# Mutating a minibinder against an H-NS family protein

The target is an H-NS histone family protein from Rhodobacterales.

Target sequence: MPNDLKKMSRAELEQLRKDVDKALSTLADRERMAALAAAEKAVKEYGFSLKELTGVAPARSKGKAKNPPKYRHPENPEITWTGRGRKPQWIKEAEDAGKDIDAFKI

Starting binder sequence: STPAEITVRNARMIARERPSHQAVAIVRILIVILEVSERRAGPRAARLFRQARRDGERLLRDLFRRDARDRANQ

This is the structural model for those sequences.
């Protein structure tokens, strides 16, 4: 750990602990999903599924968003839109500027 | 039946019906699943998964003794 910990206020230390706890929880979720996937593969080699052995189906959905994104923001690839529902502001601004939003299609 | 009960019941069936080396491999996998389930469960369900894990570990020890005996007799 860097020596900056000794210079942090109590509030900063409490916020850091919250951030660390959140990151550990996210990591733990990924590890659990990987362990379950490995377990499914392993029991399948013996002719079983996890569902028949445990009574709980593994998540079979691909984990994809409800509707896949159709458009991507040209300056921030994390910003997308499904093409459904209310138009985001960045789409409205592009249309108001006379741009063809088909240029943003994934 | 709860997922914990189903898992232990199937572990015992596998221990009876499969060659010891296969039974060991499968029961070890089921113990890992019970551990994972315990960590995700609320307090009441976690207790059931923890007991099931302990039952599976006892079963695994019995299987190791059987497997060692089988190898010694070859």
């Amino acid at each position: 750990m860097p020596n900056d910990l000794k210079k942090m206020s109590r509030a900063e230390l409490e916020q850091l602990r919250k951030d660390v706890d959140k990151a550990l929880s996210t990591l733990a979720d990924r590890e659990r999903m990987a362990a379950l996937a490995a377990a499914e593969k392993a029991v399948k080699e013996y002719g079983f599924s996890l569902k028949e052995l445990t009574g709980v189906a593994p998540a079979r959905s691909k984990g994809k968003a409800k509707n896949p994104p159709k458009y991507r923001h040209p300056e921030n690839p994390e910003i997308t839109w499904t093409g459904r529902g209310r138009k985001p502001q960045w789409i409205k601004e592009a249309e108001d500027a006379g741009k063809d939003i088909d240029a943003f299609k994934i | 039946s709860t997922p914990a009960e189903i898992t232990v019941r199937n572990a015992r069936m596998i221990a009876r019906e499969r060659p010891s080396h296969q039974a060991v491999a499968i029961v070890r996998i089921l113990i890992v699943i019970l551990e994972v389930s315990e960590r995700r469960a609320g307090p009441r369900a976690a207790r059931l998964f923890r007991q099931a894990r302990r039952d599976g570990e006892r079963l695994l020890r019995d299987l190791f003794r059987r497997d060692a005996r089988d190898r010694a007799n070859q």

All structures and binding effects described here are predicted by computation, and none has been measured.

## 1. Ile26 to Lys

Problem: The reference, meaning the best design so far, is at first the starting binder. Its Ile26, in helix 2, rests against target Tyr46 and Phe48. How does Ile26 to Lys alter recognition of the target?

Solution: Predicted recognition worsens sharply, and no reliable complex emerges. Lysine probably brings a charge into a greasy aromatic patch, where losing its surrounding water is costly.

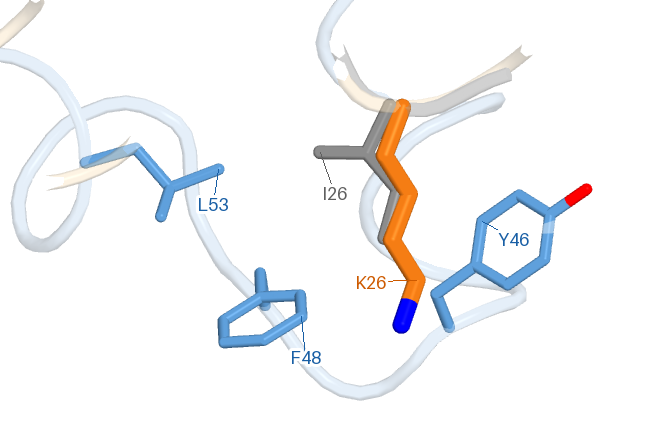
Ile26 to Lys overlaid on the reference pose, with the old side chain gray, the new one orange, and target Tyr46, Phe48 and Leu53 blue. Only one of the repeated predictions is pictured each time, with dashes for its possible hydrogen bonds; the discussion ignores those that don't recur across predictions.

## 2. Pro3 to Leu

Problem: Binder Pro3, early in helix 1, touches target Val56. Is Pro3 to Leu an upgrade over the reference for binding?

Solution: No, it is a predicted downgrade, and the binder's placement becomes uncertain. Both residues are nonpolar, so greasiness alone seems insufficient here.

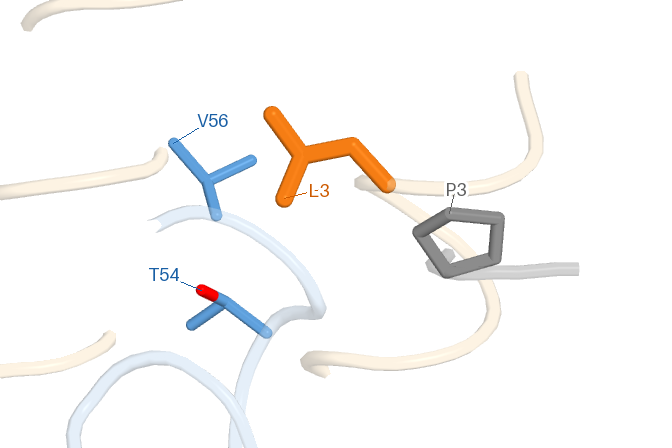
Pro3 to Leu beside target Thr54 and Val56.

## 3. Ile29 to Glu

Problem: Binder Ile29, in helix 2, meets Ala39, Ala42 and Val43 on a target helix. Does Ile29 to Glu disrupt association?

Solution: Yes, modelled association is severely disrupted, leaving no dependable arrangement. The likely cause is that these nonpolar target side chains cannot compensate a buried carboxylate.

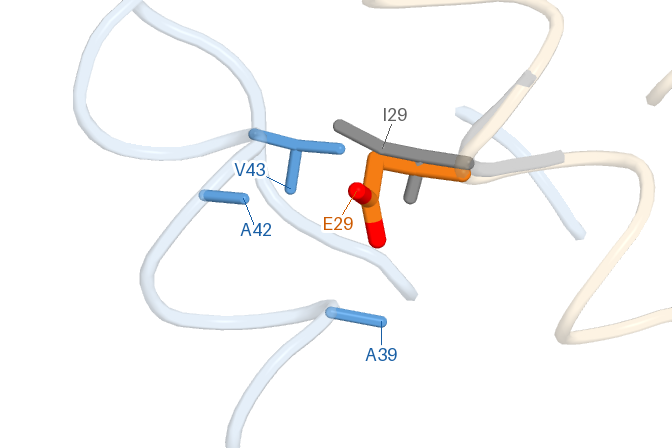
Ile29 to Glu on the reference pose, with target Ala39, Ala42 and Val43.

## 4. Arg18 to Lys

Problem: Arg18, in a binder loop, hydrogen-bonds to the backbone of target Tyr46 and leans on target Phe48. Is Arg18 to Lys neutral for binding?

Solution: No, it is predicted to be detrimental, and the complex is poorly defined. Lysine keeps the positive charge, which suggests that arginine's reach or its flat guanidinium group matters.

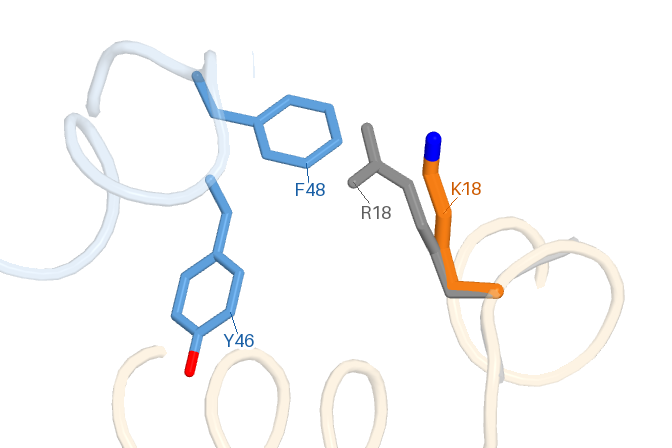
Arg18 to Lys on the reference pose, with target Tyr46 and Phe48.

## 5. Ala25 to Trp

Problem: Binder Ala25, in helix 2, lies against target Tyr46. How does Ala25 to Trp alter recognition?

Solution: Computed recognition worsens, with no trustworthy placement. Tryptophan can stack with tyrosine, but a site where a methyl group already reaches the target may lack room for it.

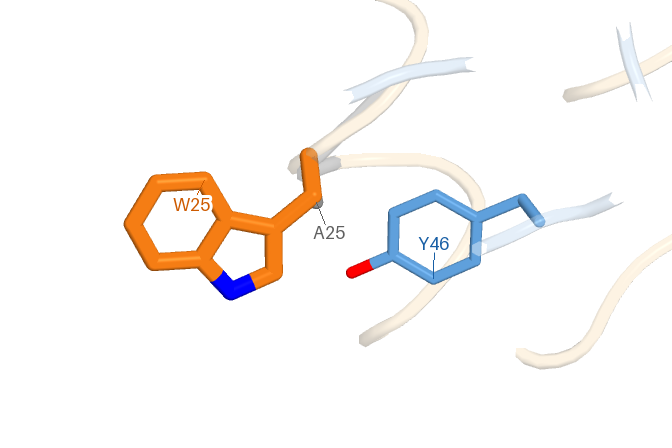
Ala25 to Trp on the reference pose, with target Tyr46.

## 6. Leu30 to Pro

Problem: Binder Leu30, within helix 2, contacts target Leu53. Is Leu30 to Pro an upgrade?

Solution: No, it is a large downgrade in predicted binding, and the docking becomes unclear. Proline lacks the backbone hydrogen needed for helical bonding, so it probably distorts the helix while also removing a hydrophobic contact.

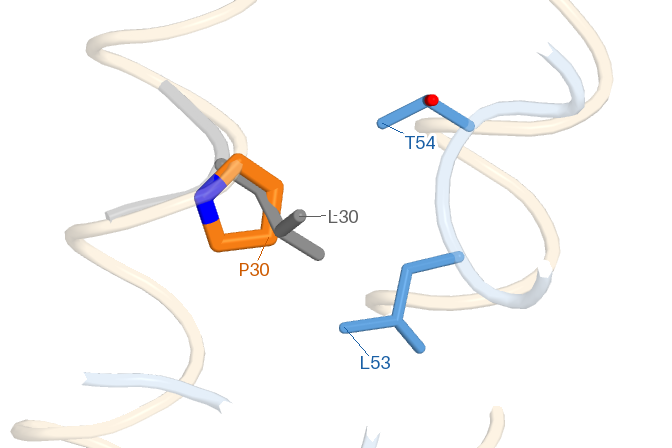
Leu30 to Pro on the reference pose, with target Leu53 and Thr54.

## 7. Arg18 to Met

Problem: Binder Arg18 links its loop to the target through the Tyr46 backbone and Phe48. Does Arg18 to Met disrupt association?

Solution: Yes, predicted association suffers, and no convincing complex forms. Methionine is long and flexible, but its side chain donates no hydrogen bond. With lysine also falling short, neither charge nor a long chain alone appears to replace arginine.

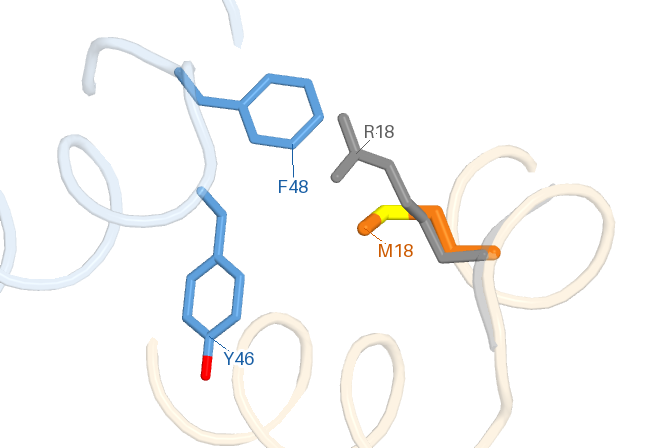
Arg18 to Met on the reference pose, with target Tyr46 and Phe48.

## 8. Ile26 to Asp

Problem: Binder Ile26 presents a branched hydrocarbon to target Tyr46 and Phe48. Is Ile26 to Asp a neutral change?

Solution: No, it is highly detrimental to modelled binding, and the pose is unresolved. Charges of both signs fare badly here, pointing to a need for nonpolar packing against the rings.

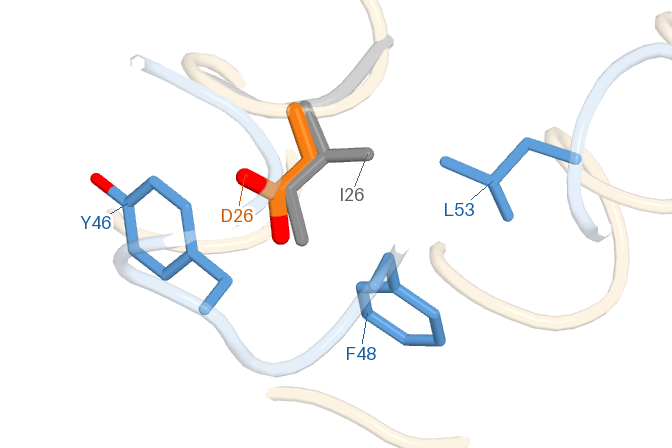
Ile26 to Asp on the reference pose, with target Tyr46, Phe48 and Leu53.

## 9. Ile14 to Trp

Problem: Binder Ile14 reaches from helix 1 to target Phe48. How does Ile14 to Trp affect recognition?

Solution: Recognition is predicted to become much worse, and the binder cannot be placed reliably. Binder Arg18 and Ile26 also contact this phenylalanine, so a bulky indole may crowd the cluster.

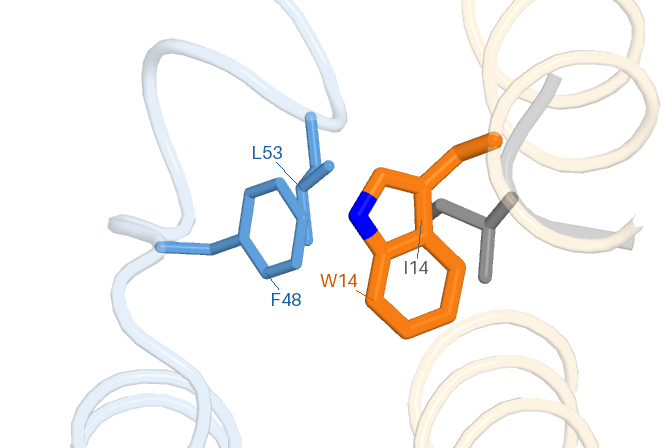
Ile14 to Trp on the reference pose, with target Phe48 and Leu53.

## 10. Pro3 to Ala and Arg18 to Lys

Problem: Binder Pro3 touches target Val56, while binder Arg18 engages target Tyr46 and Phe48. Is Pro3 to Ala with Arg18 to Lys an upgrade?

Solution: No, this variant is a computed downgrade with uncertain geometry. The lysine is unfavorable alone and could account for the loss, so the alanine's effect is unknown.

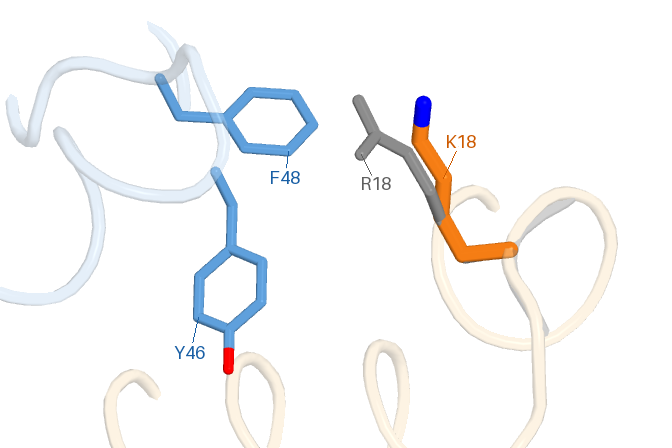
Arg18 to Lys from this variant on the reference pose, with target Tyr46 and Phe48.

## 11. Ile29 to Ala

Problem: Binder Ile29 spans the helical patch of target Ala39, Ala42 and Val43. Does Ile29 to Ala disrupt association?

Solution: No, predicted association is promoted, and this variant becomes the reference. Binder Ala29 retains only the contact with target Ala39, so the contacts alone do not explain the gain. Unlike glutamate, alanine is small and uncharged, and it may let the helices settle together more comfortably.

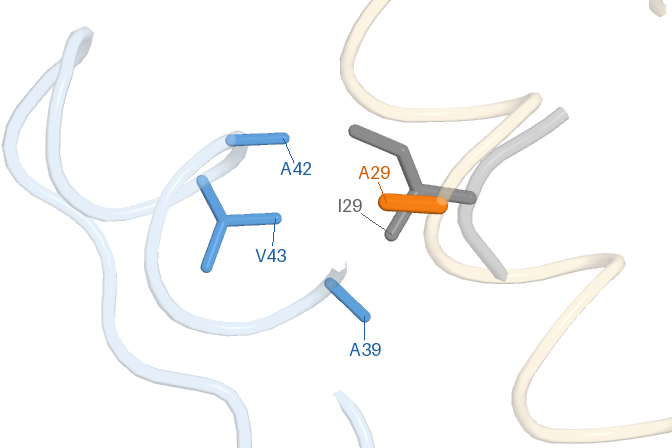
Ile29 to Ala beside target Ala39, Ala42 and Val43.

## 12. Pro3 to Arg and Arg40 to Met

Problem: Binder Pro3 contacts target Val56. Binder Arg40, in helix 2, lies against target Arg32, bringing positive charges together. Is Pro3 to Arg with Arg40 to Met neutral for binding?

Solution: Yes, the pair is predicted to be about neutral, and neither mutation is kept. Binder Arg3 only grazes target Thr54, Gly55 and Val56, while Met40 contacts target Arg32 without the repulsion. A loss and a gain may cancel, or both effects may be small.

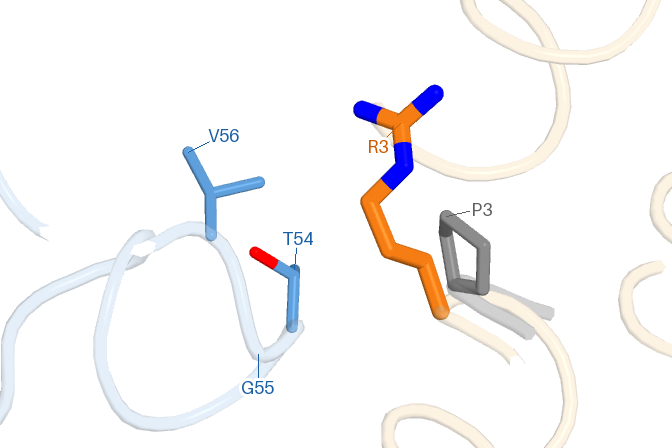
Pro3 to Arg beside target Thr54, Gly55 and Val56.

## 13. Thr7 to Asn and Leu30 to Thr

Problem: Binder Thr7, in helix 1, meets target Thr54, and binder Leu30 meets target Leu53. How do Thr7 to Asn and Leu30 to Thr together alter recognition?

Solution: Modelled recognition deteriorates greatly, with no credible pose. Asparagine lacks threonine's methyl group, and threonine is shorter and more polar than leucine. Either mutation could weaken the packing, and their effects cannot be separated.

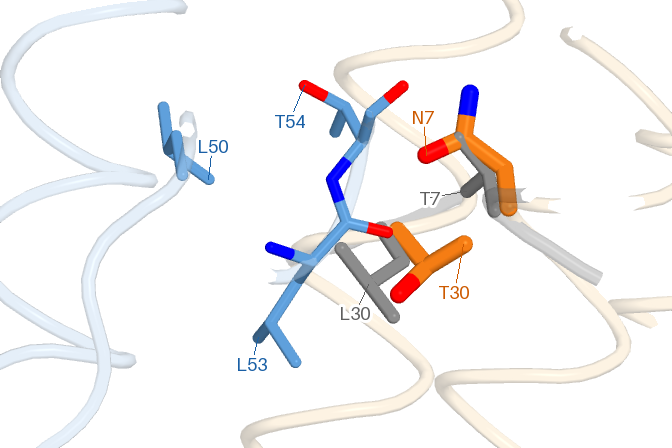
Thr7 to Asn and Leu30 to Thr on the reference pose, with target Leu50, Leu53 and Thr54.

## 14. Gln22 to Arg

Problem: Binder Gln22, early in helix 2, rests on target Tyr46. Is Gln22 to Arg an upgrade over the reference?

Solution: No, it is a steep predicted downgrade that leaves the binding mode in doubt. Arginine often pairs well with aromatic rings, but its added length or charge may fit poorly here.

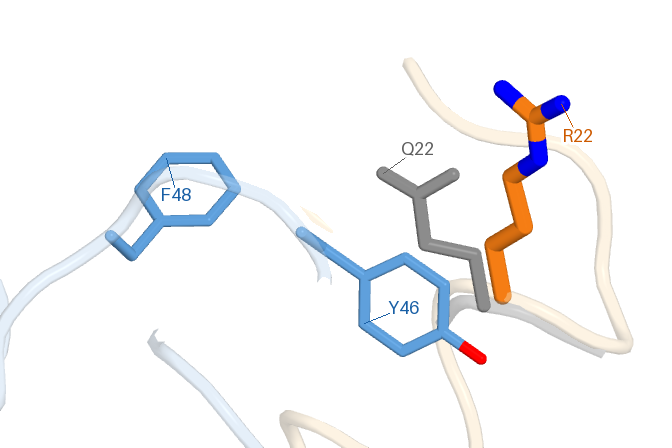
Gln22 to Arg on the reference pose, with target Tyr46 and Phe48.

## 15. Gln22 to Asn

Problem: Gln22 to Asn keeps the amide but shortens the binder side chain that touches target Tyr46. Does it disrupt association?

Solution: Yes, computed association is strongly disrupted. Binder Asn22 still touches target Tyr46, and binder Ile14 gains a contact with target Leu53, so the contacts offer no clear explanation. Since longer and shorter replacements both lose, glutamine's particular reach may matter.

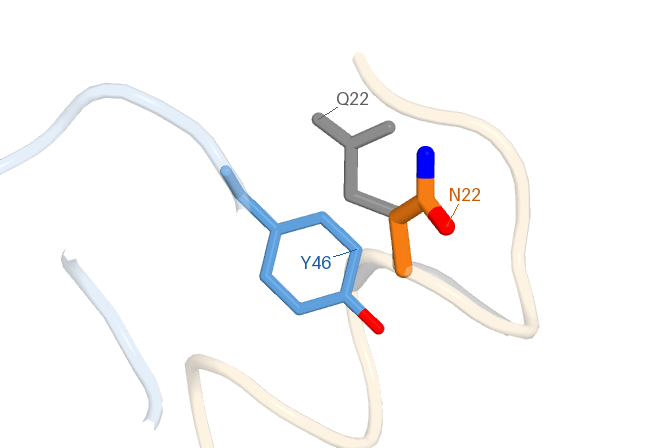
Gln22 to Asn beside target Tyr46, with the reference binder overlaid on the variant's pose.

## 16. Ile33 to Trp

Problem: In the reference, binder Ile33 on helix 2 contacts target Leu36, Ala39 and Leu50. Is Ile33 to Trp neutral for binding?

Solution: No, it is predicted to be beneficial, and Trp33 joins Ala29 in the reference. The tryptophan keeps target Leu50 and trades the other contacts for target Thr54 and Val56, while binder Val32 picks up target Ala39. The broad ring probably finds room to cover nonpolar surface beyond isoleucine's reach.

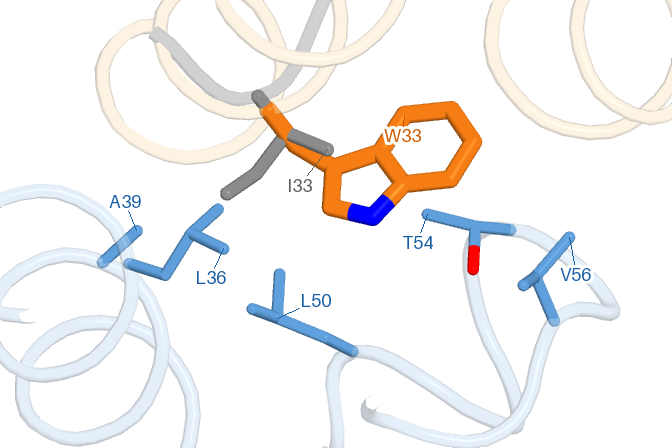
Ile33 to Trp among target Leu36, Ala39, Leu50, Thr54 and Val56.

## 17. Thr7 to Trp

Problem: Binder Thr7 sits against target Thr54, which binder Trp33 now also touches. How does Thr7 to Trp alter recognition?

Solution: Predicted recognition worsens markedly. Despite its size, Trp7 merely brushes target Leu53 and Thr54. The ring seems unable to settle where the compact threonine fits.

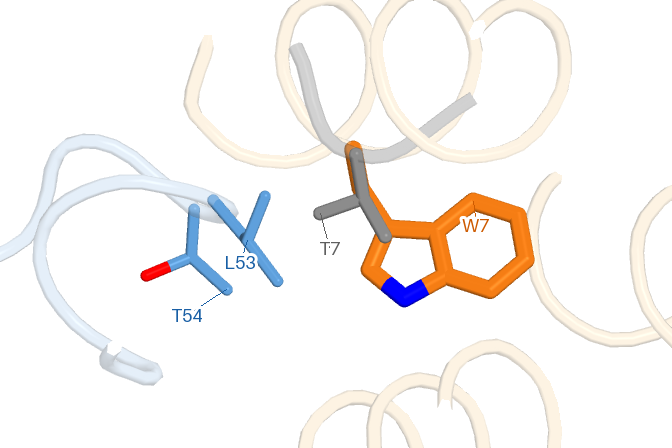
Thr7 to Trp beside target Leu53 and Thr54.

## 18. Arg39 to Gln and Arg40 to Met

Problem: On binder helix 2, Arg39 has no lasting target contact, and Arg40 sits near the like charge of target Arg32. Is Arg39 to Gln with Arg40 to Met an upgrade?

Solution: Yes, it is a predicted upgrade, and both mutations enter the reference. Binder Gln39 and Met40 each lie against target Arg32, plausibly replacing repulsion with packing. Neither is tested alone, and Met40 also appears in the neutral variant with Arg3, so the credit belongs to the pair.

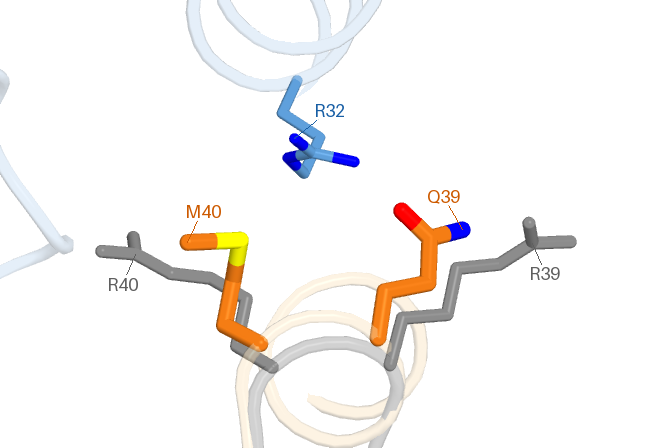
Arg39 to Gln and Arg40 to Met beside target Arg32.

## What the predictions favor

The best design carries Ile29 to Ala, Ile33 to Trp, Arg39 to Gln and Arg40 to Met. Its predicted binding is far better than the starting binder's, and its interface is modelled with confidence.

Final binder sequence: STPAEITVRNARMIARERPSHQAVAIVRALIVWLEVSEQMAGPRAARLFRQARRDGERLLRDLFRRDARDRANQ

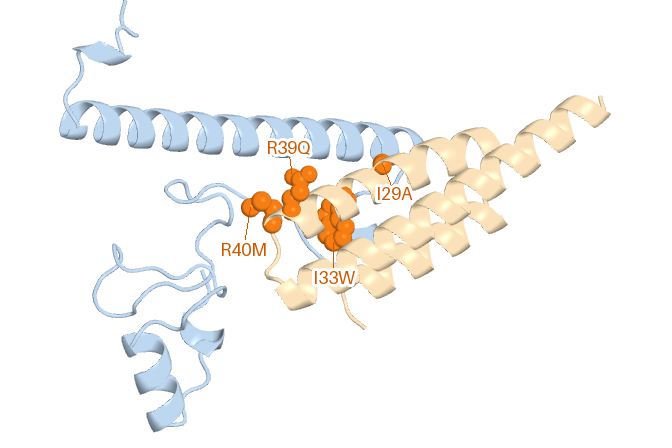
The final complex, with the target pale blue, the binder pale orange and side chains that differ from the start as orange spheres.

The predictions favor a closely fitted, largely nonpolar face over target Tyr46, Phe48 and Leu53. On the binder, that means aliphatic side chains at Ile14, Ile26 and Leu30, flanked by Arg18 and Gln22, where even similar residues fare worse. Compact Pro3 and Thr7 suit target Val56 and Thr54, respectively. Binder Asn10 hydrogen-bonds to the backbone of target Leu53, though no variant tests its importance.

Farther along binder helix 2, the favored pattern is a small residue at 29 facing target Ala39, a large aromatic at 33 reaching target Leu50, Thr54 and Val56, and an uncharged pair at 39 and 40 beside target Arg32.

For the binder, the predictions argue against charge at 26, an acidic residue at 29, proline at 30, and tryptophan at 7, 14 or 25. Added bulk appears to help only where the target leaves room for it.